Nanobody variants against a Verticillium glutaredoxin

The starting design is a nanobody that sits against a strand and neighbouring helices of its target, a glutaredoxin from Verticillium. All structures and changes in binding described here are computed, not measured.

Target sequence: MSQAKETVQKYIDDNAVVVFSKTYCPHCKATKQTLNDLGADFLTVELDIRDDGAALQDALEEISGQRSVPNNYISKKHIGGNSDLQTLSKNGQLKKLVQAANAIKA

Starting nanobody: QVQLVESGGGMVQPGGSLRLSCAASGFTSLILEMSWVRRAPGKGPEWVSTIDSIFGTTNYADSVKGRFTISRDNAKNTLYLQMNSLKPEDTALYYCAALIIHRKPPHWGQGTQVTVSS

Backbone model:
């Protein structure tokens, strides 16, 4: 496993909710807003401001099947992008997933 | 490597009971729903039952309501179908299916045979 794949997998394994993101991305901002509105505690990995960002994005594509950002994981499961997250949010599924992950801020 | 493995099929008399299992492994994407589908000899596939993986909401085909119960053990990542009051028309190859997020075609198991003979 490449260094980049190990790094991505560690972020996924060590965090209840992780958003792989780019700082300038409107869909990434929407994802973060939705999670913030739930009171979720989540890690953000900003790929555009890291020297290894391109390698991490390549690794994310290999691991998840998705190259685009935002790229969301909850409880080590691939959720997908902003459209997938918004769909789960609208029907109450996102809140249940975040609660089950113990990722609601006190 | 995603895999669905059904078990628990066999031969049983009318009125008897069986419990089918489907073990899911290798799934890294969120599973939205799991289902049982059956194929009787000489017939096409017939949907039997579905469970929502997040809320646990269950749905059943009219032909099995009150006799079959779908359930899931999230910790074991295993789907079950409790089949009671079995009839000869329940004879079929029973498949487990999983619908993952991103709306790709469902993933299917190999099936387990249920035979109800008088």
């Amino acid at each position: 496993m490449s260094q980049a794949k190990e790094t991505v997998q560690k972020y996924i394994d060590d965090n209840a909710v992780v958003v792989f993101s780019k700082t300038y991305c409107p869909h990434c901002k929407a994802t973060k807003q939705t999670l913030n509105d739930l009171g979720a505690d989540f890690l953000t990995v900003e790929l555009d401001i890291r020297d290894d960002g391109a390698a991490l994005q390549d690794a994310l594509e290999e691991i998840s099947g998705q190259r685009s950002v935002p790229n969301n994981y909850i409880s080590k499961k691939h959720i997908g992008g902003n459209s997938d997250l918004q769909t789960l949010s609208k029907n109450g599924q996102l809140k249940k997933l975040v609660q089950a992950a113990n990722a609601i801020k006190a | 490597q995603v895999q669905l493995v059904e078990s628990g099929g066999g031969m049983v008399q009318p009125g008897g009971s069986l419990r089918l299992s489907c073990a899911a492994s290798g799934f890294t994407s969120l599973i939205l729903e799991m289902s049982w589908v059956r194929r009787a000899p000489g017939k096409g596939p017939e949907w039997v039952s579905t469970i929502d993986s997040i809320f646990g909401t269950t749905n059943y085909a009219d032909s099995v309501k009150g006799r079959f119960t779908i359930s899931r053990d999230n910790a074991k990542n295993t789907l079950y179908l409790q089949m009671n009051s079995l009839k000869p028309e329940d004879t079929a190859l029973y498949y487990c299916a999983a619908l993952i997020i991103h709306r790709k075609p469902p993933h299917w198991g190999q099936g387990t045979q249920v035979t109800v003979s008088s």

Residues are numbered sequentially along each chain, not by an antibody scheme. In the nanobody's first binding loop, CDR1, T28 and L30 form backbone-to-backbone hydrogen bonds with target H78, and the F27 backbone bonds to target K77. From CDR2, I54 and F55 rest against target Q93 and K96. From CDR3, I101 meets target I79 and D84, and H102 meets target H78. Each variant is made from, and compared with, the best design so far, called the incumbent.

1. What does F to Y at position 55 do? Prediction: The variant ranks lower. F55 lies against target G92, Q93 and K96, whereas the tyrosine variant cannot be placed reliably. The added hydroxyl may be awkward to accommodate at the ring's tip.

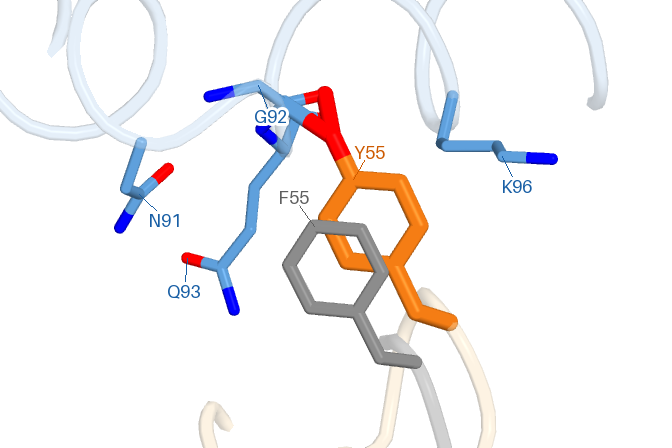
F to Y at position 55, with the old side chain gray, the new one orange, and target G92, Q93 and K96 blue. Dashes in these pictures mark polar contacts in a single prediction; a bond that most other predictions lack is treated as absent in the text.

2. How does I to L at position 101 fare? Prediction: Binding is reduced in the model. I101 touches target I79 and D84, but no dependable arrangement emerges with leucine. These side chains are equal in size, so the position of the branch probably matters.

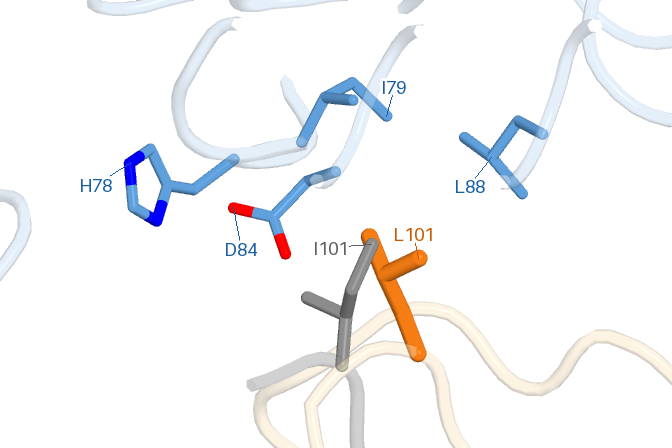
I to L at position 101, near target I79, D84 and L88.

3. What about F to D at position 27? Prediction: This variant is less likely to bind, by the model, and its placement is uncertain. F27 bonds to target K77 through its backbone, which aspartate also has, so that contact does not explain the loss.

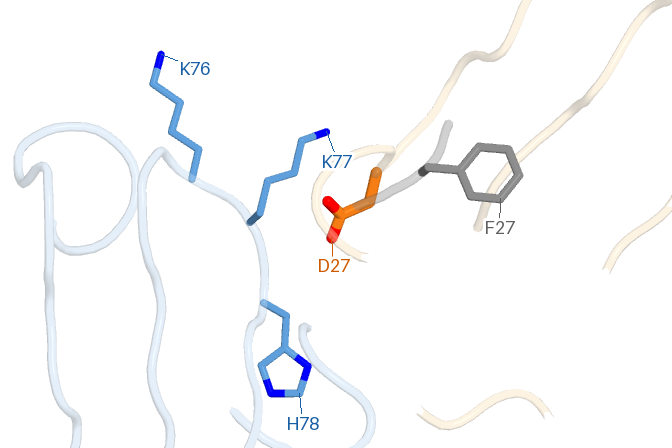
F to D at position 27, overlaid on the earlier pose beside target K76, K77 and H78.

4. What follows from H to R at position 102? Prediction: The variant ranks higher and becomes the incumbent. Histidine touches and hydrogen-bonds to target H78. Arginine instead lies along target Q66 and D84, with a hydrogen bond to the former and a salt bridge to the latter. Its reach and positive charge seem to suit that acidic neighbour.

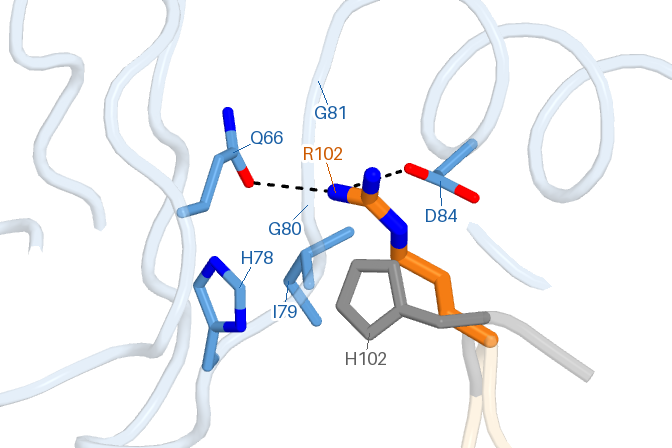
H to R at position 102, with target Q66, H78 and D84.

5. How does L to N at position 30 compare? Prediction: Modelled binding is greatly reduced. L30 nestles against target I79, L88 and L97, and the asparagine variant finds no convincing fit. A polar amide is probably a poor partner for this hydrophobic patch.

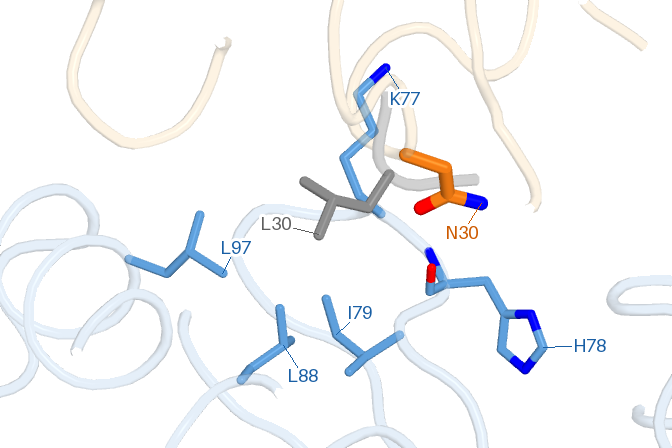
L to N at position 30, superimposed on the earlier pose near target I79, L88 and L97.

6. What happens with R to L at position 102? Prediction: It ranks far lower, with no trustworthy picture of the complex. Leucine can form neither arginine's hydrogen bond to target Q66 nor its salt bridge to target D84, which plausibly accounts for the drop.

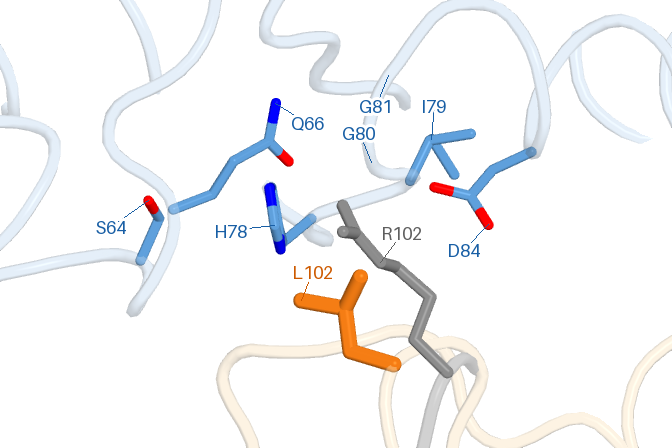
R to L at position 102, beside target Q66, H78 and D84.

7. What does L to V at position 30 do? Prediction: The model finds this variant much less likely to bind and cannot settle its position. Valine is hydrophobic but shorter, and may not span target I79, L88 and L97 as leucine does. Together with the asparagine result, this suggests that both shape and nonpolar character count.

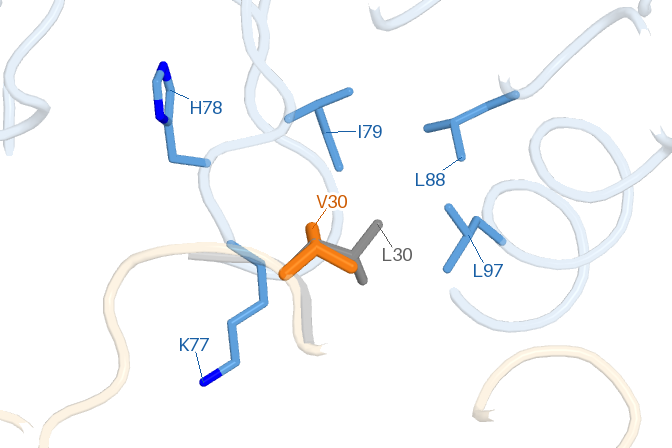
L to V at position 30, laid over the earlier pose with target I79, L88 and L97.

8. How does I to W at position 54 fare? Prediction: The variant ranks far lower. I54 sits against target Q93, K96 and L97, while tryptophan yields no reliable complex. Its double ring may be too bulky to lie against this helix.

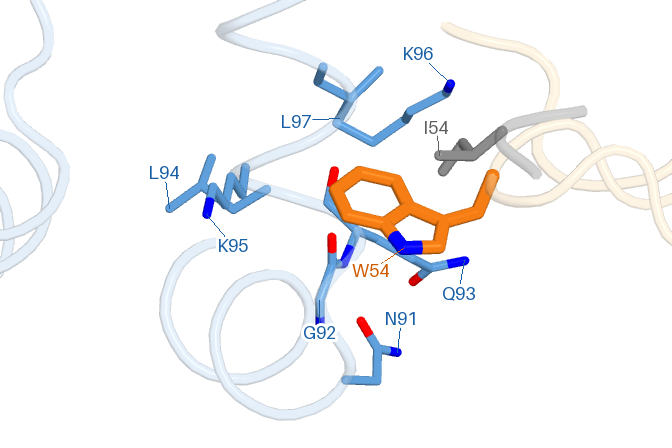
I to W at position 54, overlaid on the earlier pose by target Q93, K96 and L97.

9. What about I to F at position 101? Prediction: Computed binding is sharply reduced. In the incumbent, I101 contacts target I79 and L88; where phenylalanine would sit is unresolved. Hydrophobicity alone appears insufficient, and a rigid ring may crowd the site.

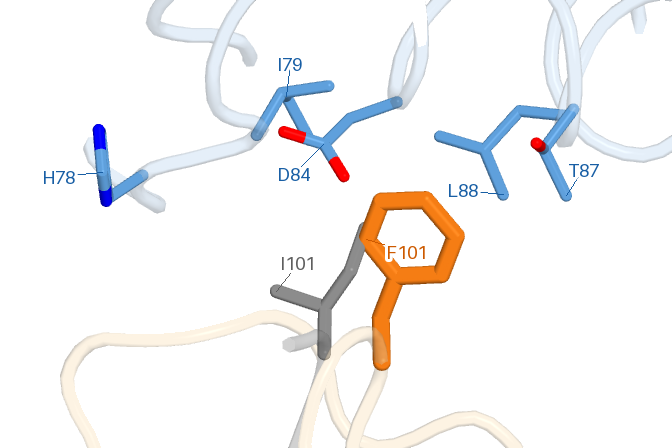
I to F at position 101, among target I79, D84 and L88.

10. What follows from D to N at position 52? Prediction: Binding is improved in the model, and the new incumbent carries N52 with R102. This CDR2 residue only grazes target Q93 before and after, so the contacts offer no explanation. The replacement removes a negative charge with little change in size, which might help the loop indirectly.

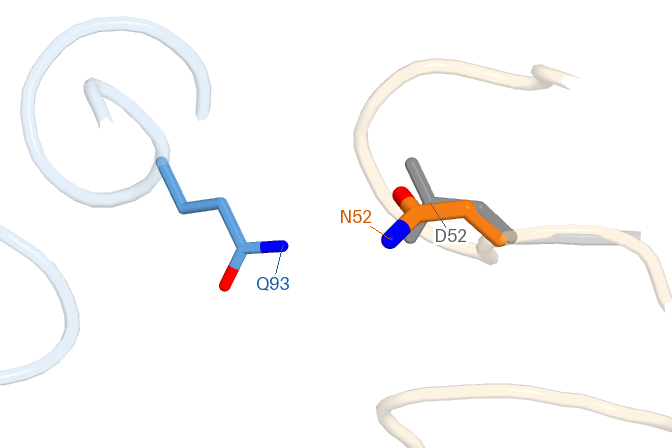
D to N at position 52, next to target Q93.

11. How does F to D at position 27 compare on this incumbent? Prediction: It ranks far lower. F27 still bonds to target K77 through its backbone, and aspartate again leaves the binding arrangement undefined. Losses on both backgrounds suggest that the ring may support the shape of CDR1.

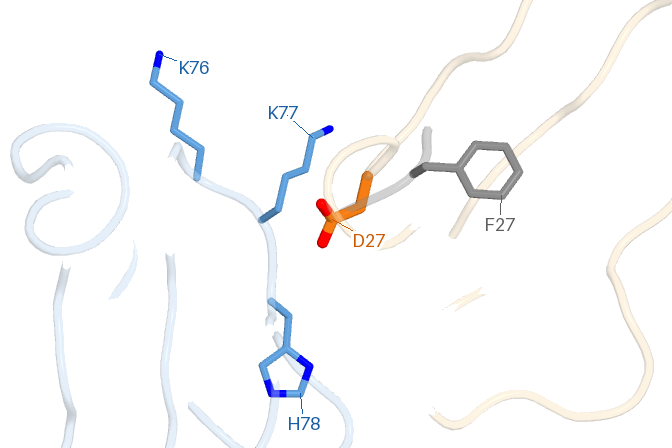
F to D at position 27, superimposed on the earlier pose with target K76, K77 and H78.

12. What happens with R to F at position 102? Prediction: By the model, the variant is less likely to bind. Phenylalanine keeps contact with target Q66 and touches target H78 and G80, but the salt bridge to target D84 disappears. Nanobody N52 gains a hydrogen bond to target Q93, apparently too little to compensate.

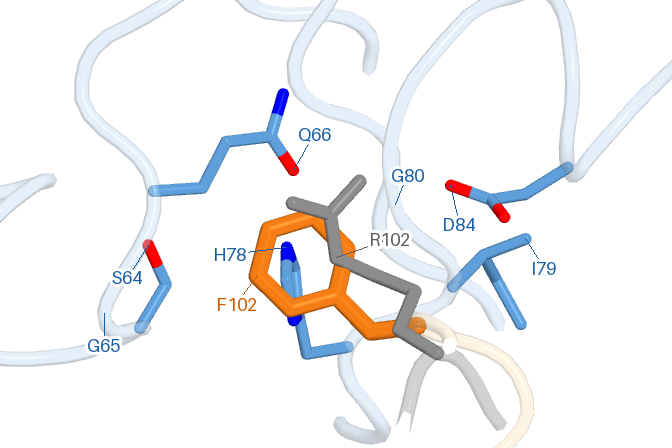
R to F at position 102, near target Q66, H78, G80 and D84.

13. What does R to E at position 102 do? Prediction: Expected binding is greatly reduced, and no credible fit emerges. Glutamate puts a negative charge where arginine pairs with target D84, probably turning attraction into repulsion.

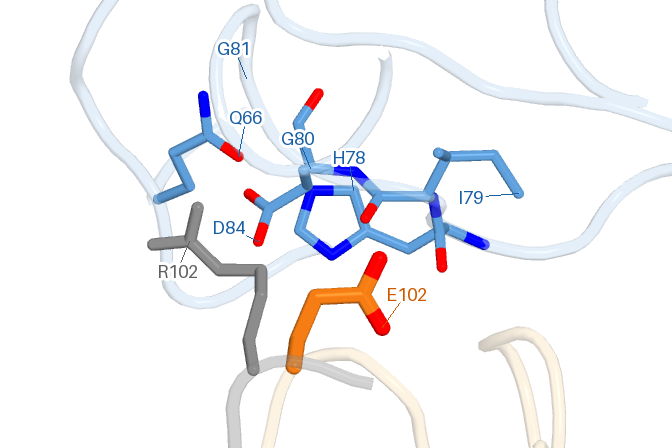
R to E at position 102, laid over the earlier pose beside target Q66 and D84.

14. How does F to D at position 55 fare? Prediction: It ranks higher, so D55 joins N52 and R102 in the incumbent. Where phenylalanine leans on target G92 and Q93, aspartate hydrogen-bonds to that glutamine and touches target K96. Nanobody N52 also gains a hydrogen bond to target Q93, while nanobody I54 loses contact with target K96. A small hydrogen-bond acceptor seems to suit this polar surface better than either aromatic ring.

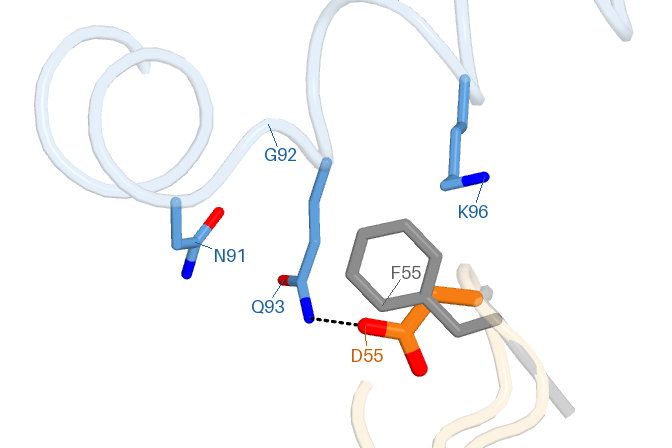
F to D at position 55, with target G92, Q93 and K96.

15. What about I to W at position 101? Prediction: This variant is far less likely to bind, according to the model. I101 fits against target I79 and D84, whereas the tryptophan variant has no well-defined placement. As with phenylalanine, excess bulk is a plausible cause.

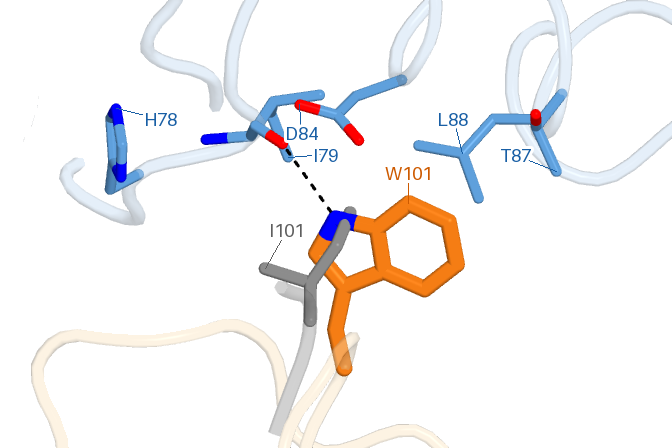
I to W at position 101, beside target I79, D84 and L88.

16. How does R to L at position 102 compare on this incumbent? Prediction: Modelled binding is reduced. This time leucine can be placed, and it rests on target H78. Arginine's contacts with target Q66, G80 and D84 are gone, including the salt bridge, again suggesting that the charge pair matters.

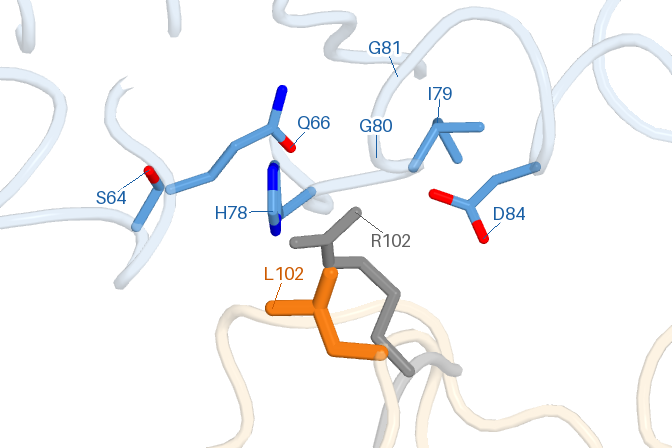
R to L at position 102, among target Q66, H78, G80 and D84.

17. What follows from S to L at position 29? Prediction: The variant ranks far lower. Serine only brushes target K77 and H78; leucine presses against that histidine, and nanobody L30 loses its backbone hydrogen bond to it. Nanobody N52 also loses its bond to target Q93, and nanobody R102 its contact with target Q66. In exchange, target K96 gains contact with nanobody I54 and a salt bridge with nanobody D55, and nanobody R102 hydrogen-bonds to target H78. The larger side chain may shift the whole interface, at a cost these gains do not cover.

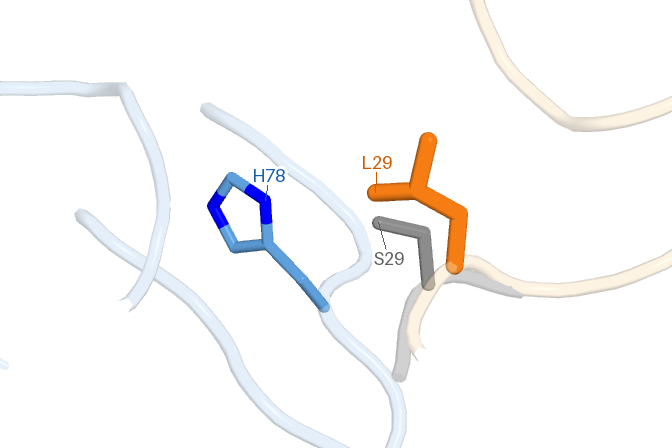
S to L at position 29, next to target H78.

The best design combines H to R at position 102, D to N at position 52 and F to D at position 55. It ranks far higher than the start, and its interface is predicted with moderate confidence.

Final nanobody: QVQLVESGGGMVQPGGSLRLSCAASGFTSLILEMSWVRRAPGKGPEWVSTINSIDGTTNYADSVKGRFTISRDNAKNTLYLQMNSLKPEDTALYYCAALIIRRKPPHWGQGTQVTVSS

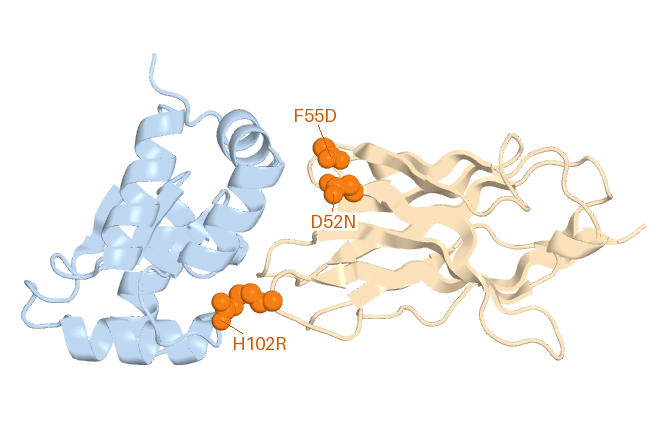
The final complex, with the target pale blue, the nanobody pale orange and the side chains that differ from the start as orange spheres.

Against this target, the predictions favor a CDR1 whose backbone bonds to the strand at target K77 and H78, through nanobody F27, T28 and L30. They prefer leucine at position 30 for the hydrophobic patch of target I79, L88 and L97, flanked by isoleucines at positions 54 and 101. Around that core they favor polar partners: arginine at position 102 to pair with target D84, and asparagine at position 52 and aspartate at position 55 to hydrogen-bond with target Q93.

They disfavor aspartate at position 27, leucine in place of the small serine at 29, shorter or polar residues at 30, tryptophan at 54, aromatic rings at 55, leucine or aromatic rings at 101, and hydrophobic or acidic side chains at 102.